An arginine projected from a helix of our target, a BON domain-containing protein from Spirosoma, its positive charge lying right beside a patch of nonpolar side chains. Facing that surface was an antibody Fv.

Here is the target: MNSIPDEEQLKKNVEDRIREAILAIEPDAQVTVSVDMRTGKVVVEGADDDLVNRAIDSIPSSDSSDE

And here is the starting antibody: VH: QVQLKQSGPGLVQPGGSLSITCTVSGFSLSDYDVHWVRQSPGKGLEWLGVIFSSGGTTYNTPFTSRLSINKDNSKSQVFFKMNSLQSNDTAIYYCARGIDDKELGMDYWGQGTLVTVSA VL: DIQMTQSPVILSVSPGERVSFSCRASQSVLNFLHWYQQRTNGSPRLLIKYVNELASGIPSRFSGSGSGTDFTLSINSVESEDIADYYCQQGVFIPSTFGAGTKLELK

Computed backbone of the complex, before any changes:
Amino acid sequence: MNSIPDEEQLKKNVEDRIREAILAIEPDAQVTVSVDMRTGKVVVEGADDDLVNRAIDSIPSSDSSDE
Amino acid sequence: QVQLKQSGPGLVQPGGSLSITCTVSGFSLSDYDVHWVRQSPGKGLEWLGVIFSSGGTTYNTPFTSRLSINKDNSKSQVFFKMNSLQSNDTAIYYCARGIDDKELGMDYWGQGTLVTVSA
Amino acid sequence: DIQMTQSPVILSVSPGERVSFSCRASQSVLNFLHWYQQRTNGSPRLLIKYVNELASGIPSRFSGSGSGTDFTLSINSVESEDIADYYCQQGVFIPSTFGAGTKLELK
Repeated sequence: MNSIPDEEQLKKNVEDRIREAILAIEPDAQVTVSVDMRTGKVVVEGADDDLVNRAIDSIPSSDSSDE
Repeated sequence: QVQLKQSGPGLVQPGGSLSITCTVSGFSLSDYDVHWVRQSPGKGLEWLGVIFSSGGTTYNTPFTSRLSINKDNSKSQVFFKMNSLQSNDTAIYYCARGIDDKELGMDYWGQGTLVTVSA
Repeated sequence: DIQMTQSPVILSVSPGERVSFSCRASQSVLNFLHWYQQRTNGSPRLLIKYVNELASGIPSRFSGSGSGTDFTLSINSVESEDIADYYCQQGVFIPSTFGAGTKLELK
């Protein structure tokens, strides 16, 4: 396992951020996140829409740690 | 000081080719991605593609058949080549440094190269 | 492609006023939302990265906010040097896309 293709690295970064946000709310969740980088479609298996929406809304866009 | 300096032609005939060299300083091409963006009155700012620090590329779909981005890390140069230009390819073409290697934002931009395709 | 819609097309304000620029994405772009300033005859200049982080050398009168699909750039006290076009960009999906811009002019 020497390297991940560059577009796949972008995809993994987005998927990891969404998965991490879900796990921050539900640490025991067993989820698979798949993102289509060209359409923007996000599929999450193992979590309901409410959990996914709450997780995405929790991704930091401004917080006190920036100060 | 991070700088991106562009060269290349100003006038291209229809069907012709465009080549622009972006010479960078203040950072290594092995550490940062370089993006290409053009700006025209008809379409505004339009992302064309990126060459990653690794040397891989990703292009905006309409350009995949006629756009090629290459680089030489040892010379700190990125090479942009586009073929089959038409009048609607008239624009200012920019190279820009990626903010980081995990997303497509850009922090430092070249001065731009005005490219005119004669009607 | 992700559509980035900026409004209004033109903002006319007096020096010292607070101004806000709107950017809406056709779907969530997470926090990969960047703002650029472009003065007449100049190249784009990064102002704000990741929604609310000031880029290097940017005055503190600039700020950003928002999440998901709705984002705002603000200047808390407009100065004459702020006359420019302002663009938002989503940096997460391919192709990266820009809004059509908002022109800031002084009354």

Nothing was assayed; every structure and every effect on binding was a model's prediction. Numbering runs sequentially along each chain, without an antibody scheme. I'll mark antibody residues VH or VL, so unmarked residues belong to the target.

The first variant combined VH D101N with VL N31M/F93Q. VH D101 had grazed Q9 and L10, VL N31 had hydrogen-bonded to our arginine, R17, and VL F93 had rested against M37 and G40. As modeled, the combination appeared to impair binding severely. The methionine found I18 and I59 but gave up R17, the glutamine bonded to the backbone of R38 and T39, and the antibody shifted. The new contacts presumably could not repay those lost.

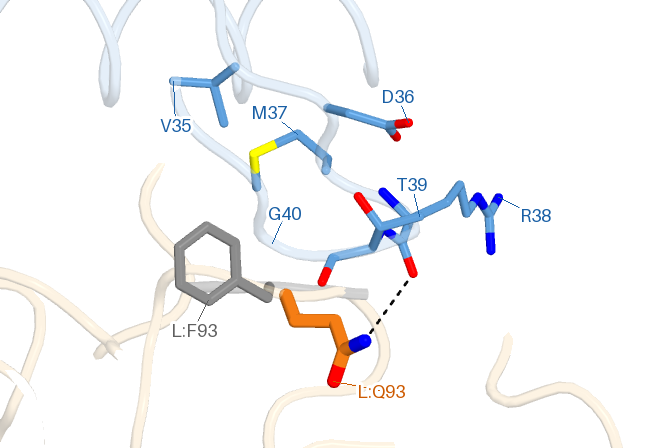
VL F93Q beside M37, R38, T39 and G40, with the old side chain gray, the new one orange and the target blue. These views use one predicted model apiece and draw its polar contacts as dashes; a bond that most other predictions lack is treated as absent in the text.

Back on the starting design came VH S54D with VL N31E/F32Q. The serine had hydrogen-bonded to D6 and the asparagine to R17, which the phenylalanine only brushed. This was predicted to leave a poorer binder. VL E31 made a salt bridge to R17 and VL Q32 a hydrogen bond, but the glutamate also lay near D63, and VH D54 lost the bond to D6. Placing acids beside acids may have outweighed the gains.

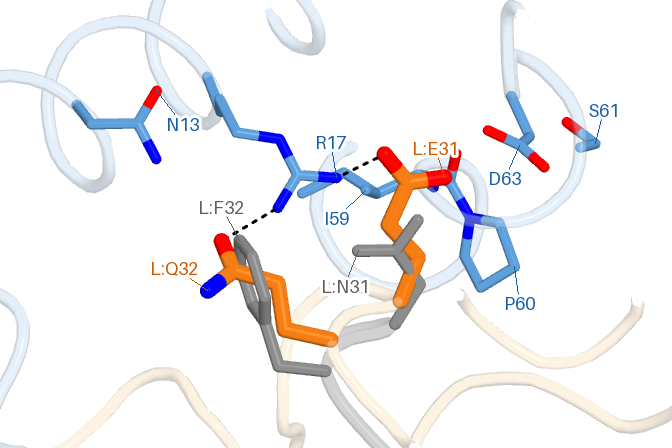
VL N31E/F32Q near R17, I59, P60 and D63.

Now take VL N31D/I94F, replacing that same asparagine and an isoleucine lying against E7, M37 and R38. In the prediction, the antibody held the target more firmly, and both mutations were carried forward. The aspartate formed a salt bridge with R17 and touched I59 and P60. The phenylalanine kept a backbone bond to M37 while extending to L10. Charge pairing, fuller packing or both could have been responsible.

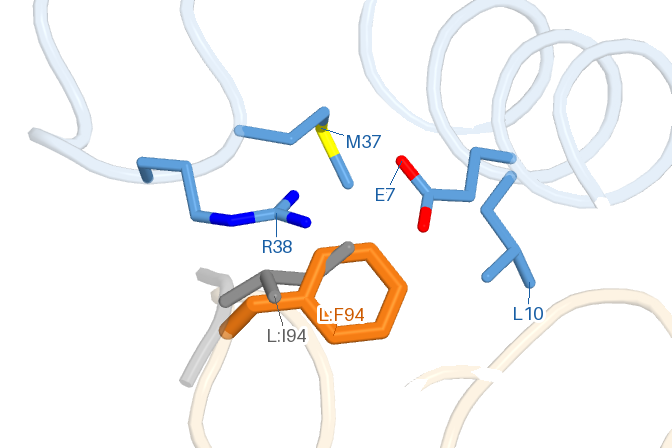
VL I94F among E7, L10, M37 and R38.

Next came VH G56E/K102G with VL S28M. The glycine had sat lightly by D6, the lysine had contacted N13 through packing and a backbone bond, and the serine had skimmed I56. What we got was a steep decline in predicted binding. VL M28 settled against I56, but VH G102 nearly let go of N13. VH E56 bonded to the backbone of D6 while approaching its negative charge, probably a poor trade.

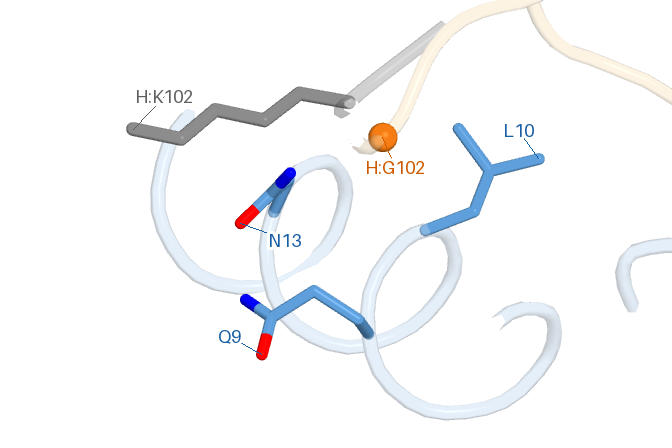
VH K102G beside Q9, L10 and N13.

VH S54P with VL D31E/N52H/F93I changed the partners of D6, R17 and the M37 loop, along with VL N52, which had no stable contact. When binding was computed, this set hurt it badly. The glutamate retained the salt bridge and the isoleucine still met M37 and G40. Proline, however, offered D6 no hydroxyl to bond with. That may have contributed, though the contacts hardly explained so large a drop.

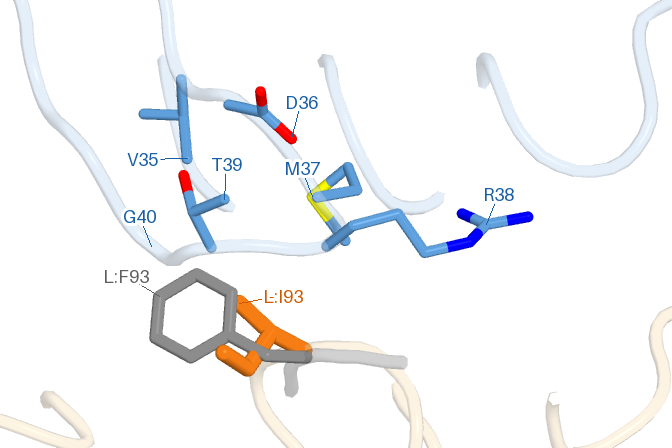
VL F93I beside the loop holding M37 and G40.

Consider VH K102E/E103G, where the lysine had held N13 and the glutamate had scarcely reached L10. Relative to the best design so far, predicted binding was about the same, and the pair was not adopted. VH E102 exchanged the N13 contacts for a salt bridge to R17, while VL F32 closed onto V14 and R17. Perhaps gain and loss canceled.

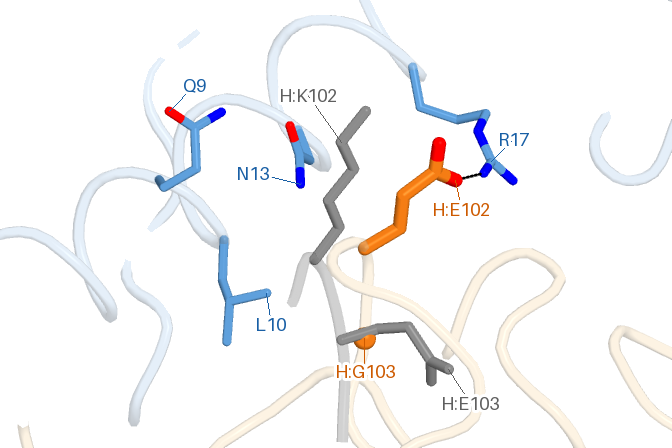
VH K102E/E103G near L10, N13 and R17.

The pair returned within VH D33Y/D101Q/K102E/E103G. Of the two aspartates, VH D33 had lacked a steady partner and VH D101 had grazed L10. The modeled variant appeared to enhance binding, and all four mutations were kept. The R17 salt bridge formed again, yet the tyrosine and glutamine only brushed the target around L10. Comparison with the previous variant pointed to those two additions, at least in this setting. Shedding negative charge near an acidic target may have helped.

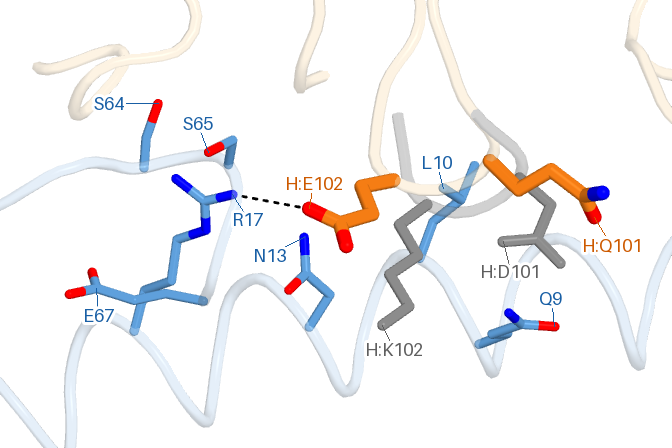
VH D101Q/K102E with Q9, L10, N13 and R17.

From there, VH E102L with VL Y50L/F93M replaced the new bridging glutamate, a tyrosine at the edge of R17, and the ring covering V35, M37 and G40. The prediction was a much poorer binder. VH L102 found no lasting partner, the methionine stayed on the M37 loop, and the antibody moved, losing its contacts with S3. The missing salt bridge and that movement were both plausible causes.

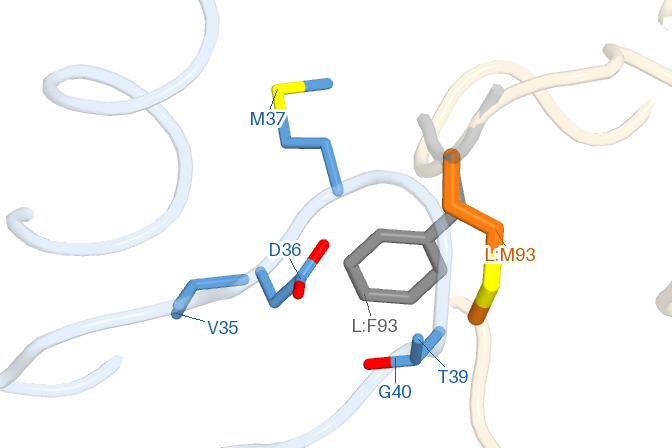
VL F93M near V35, M37, T39 and G40.

VH F52L/S54T/T58E altered the second heavy-chain loop. Its phenylalanine had spanned S3, D6 and L10, its serine had bonded to D6, and its threonine to S3 and E7. The modeled antibody held the target less firmly. VH T54 preserved the D6 bond, but the leucine reached only D6, and the glutamate bridged to R38 at the price of approaching E7. Losing the ring's breadth and the S3 bonds likely mattered.

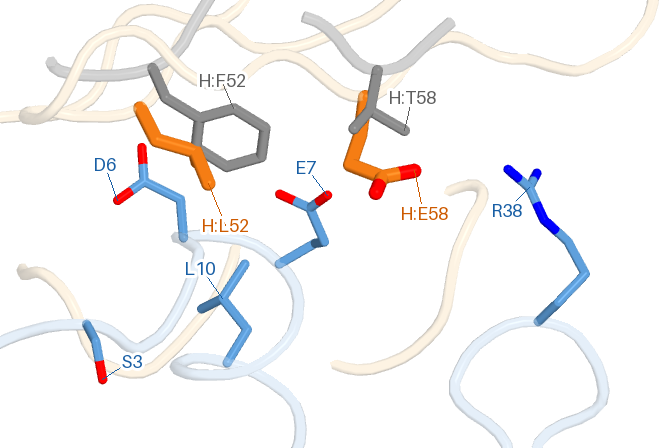
VH F52L/T58E among S3, D6, E7, L10 and R38.

VH S54H/T58Y with VL Q27Y put rings in place of three hydrogen-bonding residues: the same serine and threonine, and a glutamine bound to the backbone of T39 and G40. The result was a decline in computed binding. VH Y58 bonded to R38 and VL Y27 lay against G40 and K41, but the original hydrogen bonds were gone. Bulk seemed a poor substitute for well-placed polar groups.

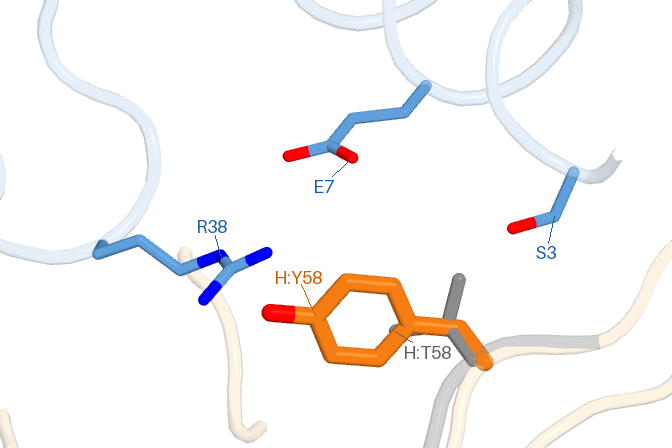
VH T58Y beside S3, E7 and R38.

Then came VH L104V with VL D31E/F32L. The leucine had skimmed L10, the aspartate had paired with R17, and the phenylalanine had covered V14 and R17. These mutations were predicted to hurt binding greatly. No reliable arrangement of the complex emerged, so I can't offer new contacts to explain it.

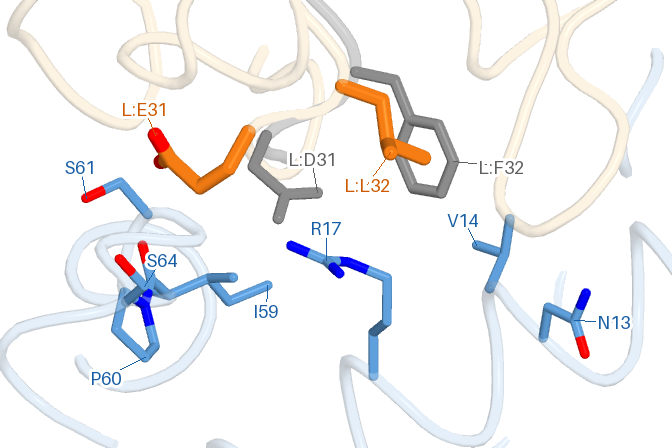
VL D31E/F32L with V14, R17, I59 and P60.

In VH G56S/G103L with VL L30M/F32L, the glycines had lightly touched D6 and L10 respectively, VL L30 had nestled against I18 and I59, and VL F32 against V14 and R17. Relative to the best design so far, this variant was expected to bind far worse. The serine bonded to D6 and the methionine added V14, but VL L32 lost V14 and the heavy chain released S3. Replacing glycines may have disturbed the loops' shapes.

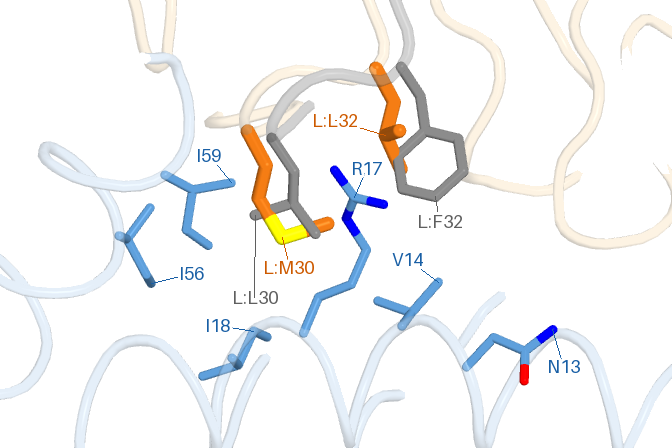
VL L30M/F32L near V14, R17, I18 and I59.

Those glycines changed again in VH G56I/G103P with VL S28D/V51I, alongside a serine grazing I56 and a valine resting on P60. In the model, binding appeared heavily impaired. The proline met L10 and VL I51 kept P60, but VL D28 sat near D57, and the S3 contacts vanished again. Charge repulsion and a distorted heavy-chain loop were both reasonable suspects.

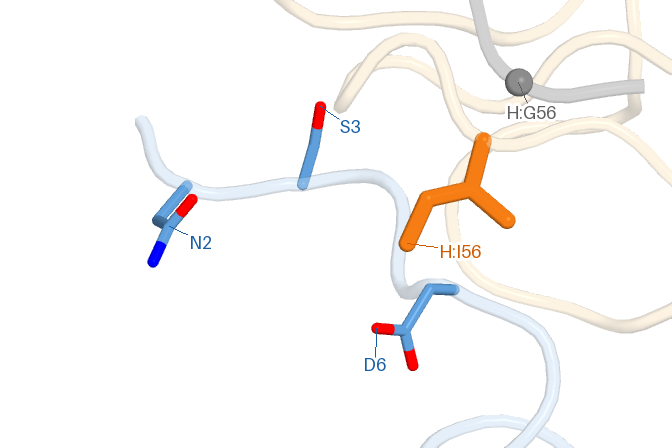
VH G56I beside N2, S3 and D6.

What about VH F52W/E102G with VL Y50I/F93N? It replaced the ring over S3, D6 and L10, the glutamate and tyrosine by R17, and the ring on the M37 loop. It was predicted to leave a weaker binder. Tryptophan spread from I4 to E7 and onto L10, and asparagine bonded to the M37 backbone. But the antibody shifted, and losing the salt bridge and hydrogen bonds to S3 and D6 probably cost more.

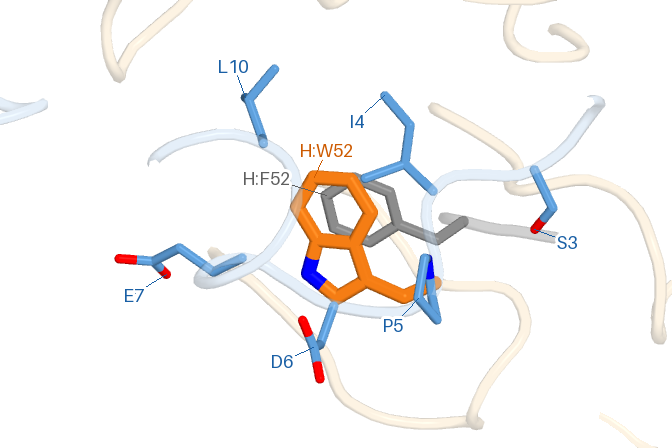
VH F52W among I4, P5, D6, E7 and L10.

VH Y33K with VL L30K introduced two lysines, where tyrosine had brushed L10 and leucine had lain against I18 and I59. By prediction, the antibody held the target far less firmly. The modeled complex was too uncertain to read contacts from, though a charge would plausibly sit badly between two isoleucines.

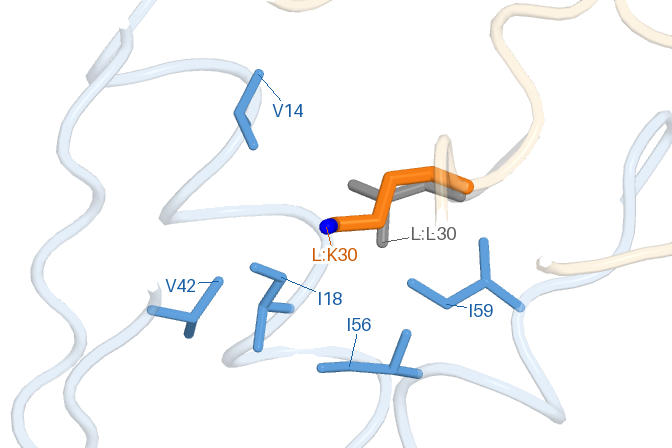
VL L30K with V14, I18, I56 and I59.

VL S28P/L30K/Y50F/F94L changed that leucine again, along with light contacts to I56 and R17 and the ring spanning E7, L10, M37 and R38. We got a sharp fall in predicted binding. The lysine left I18 and I59 for I56 and lay near the like charge of R17, while VL L94 no longer reached L10. Either could have outweighed the new contact between VL F50 and R17.

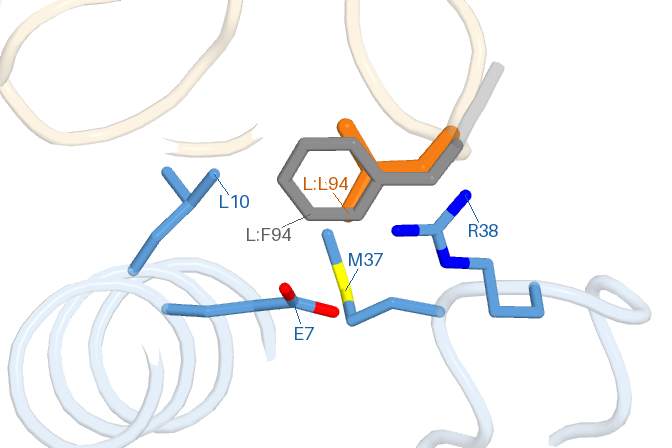
VL F94L among E7, L10, M37 and R38.

VH Y33F with VL L30F put phenylalanines in place of the tyrosine near L10 and the leucine on I18 and I59. Evaluated in the model, the pair hurt binding. VH F33 still only grazed L10. VL F30 reached I18, V42 and I56 but left I59, and contacts with P60 and S3 lapsed elsewhere. The larger ring may have fitted this patch awkwardly.

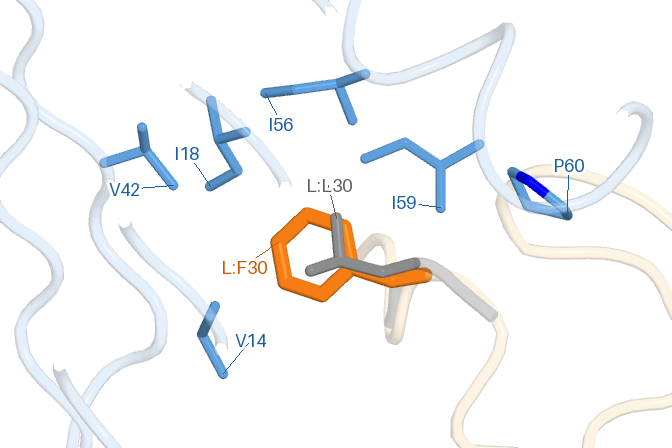
VL L30F near I18, V42, I56 and I59.

In VH M106I with VL V92A/F93I, the methionine had made no steady contact, the valine had touched V14, and the phenylalanine had covered V35, M37 and G40. Relative to the best design so far, this variant was predicted to bind better, and it was kept. The alanine eased off V14, VL I93 retained M37 and G40, and VH I106 stayed out of contact, while VH L104 settled onto L10. Smaller side chains may have allowed better seating, but no single mutation could claim the credit.

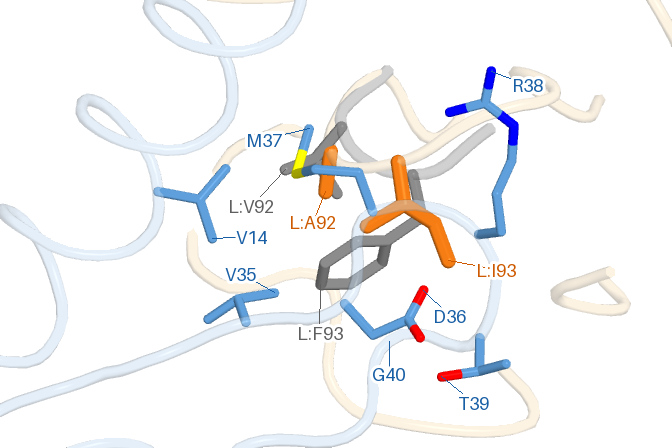
VL V92A/F93I beside V14, V35, M37 and G40.

That made it the best design overall, carrying VH D33Y/D101Q/K102E/E103G/M106I and VL N31D/V92A/F93I/I94F. Its interface was modeled with confidence, and its predicted binding was far better than at the start.

Here is its sequence: VH: QVQLKQSGPGLVQPGGSLSITCTVSGFSLSDYYVHWVRQSPGKGLEWLGVIFSSGGTTYNTPFTSRLSINKDNSKSQVFFKMNSLQSNDTAIYYCARGIDQEGLGIDYWGQGTLVTVSA VL: DIQMTQSPVILSVSPGERVSFSCRASQSVLDFLHWYQQRTNGSPRLLIKYVNELASGIPSRFSGSGSGTDFTLSINSVESEDIADYYCQQGAIFPSTFGAGTKLELK

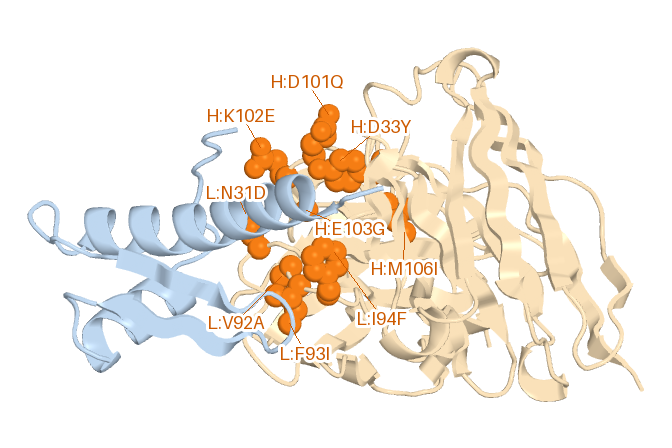
The whole final complex, with the target pale blue, the antibody pale orange and side chains that differ from the start as orange spheres.

So what did this target want? Around R17, the predictions favored aspartate at VL 31 and glutamate at VH 102, although the latter brought no gain until VH 33 and VH 101 lost their acids. Next door, they favored leucine at VL 30 against I18 and I59, and phenylalanine at VL 32 over V14 and R17. Phenylalanines at VH 52 and VL 94 shared L10 with VH L104, while isoleucine sufficed at VL 93 on the M37 loop. Small hydroxyl side chains at VH 54 and VH 58 served D6, S3 and E7, and VL Q27 bonded to the T39 backbone.

Mutations always came in groups, so the warnings are inferences too. The predictions went against variants that put lysine at VL 30, replaced the glycine at VH 56, set acids beside D6, E7, D57 or D63, or gained new packing while surrendering the hydrogen bonds to S3.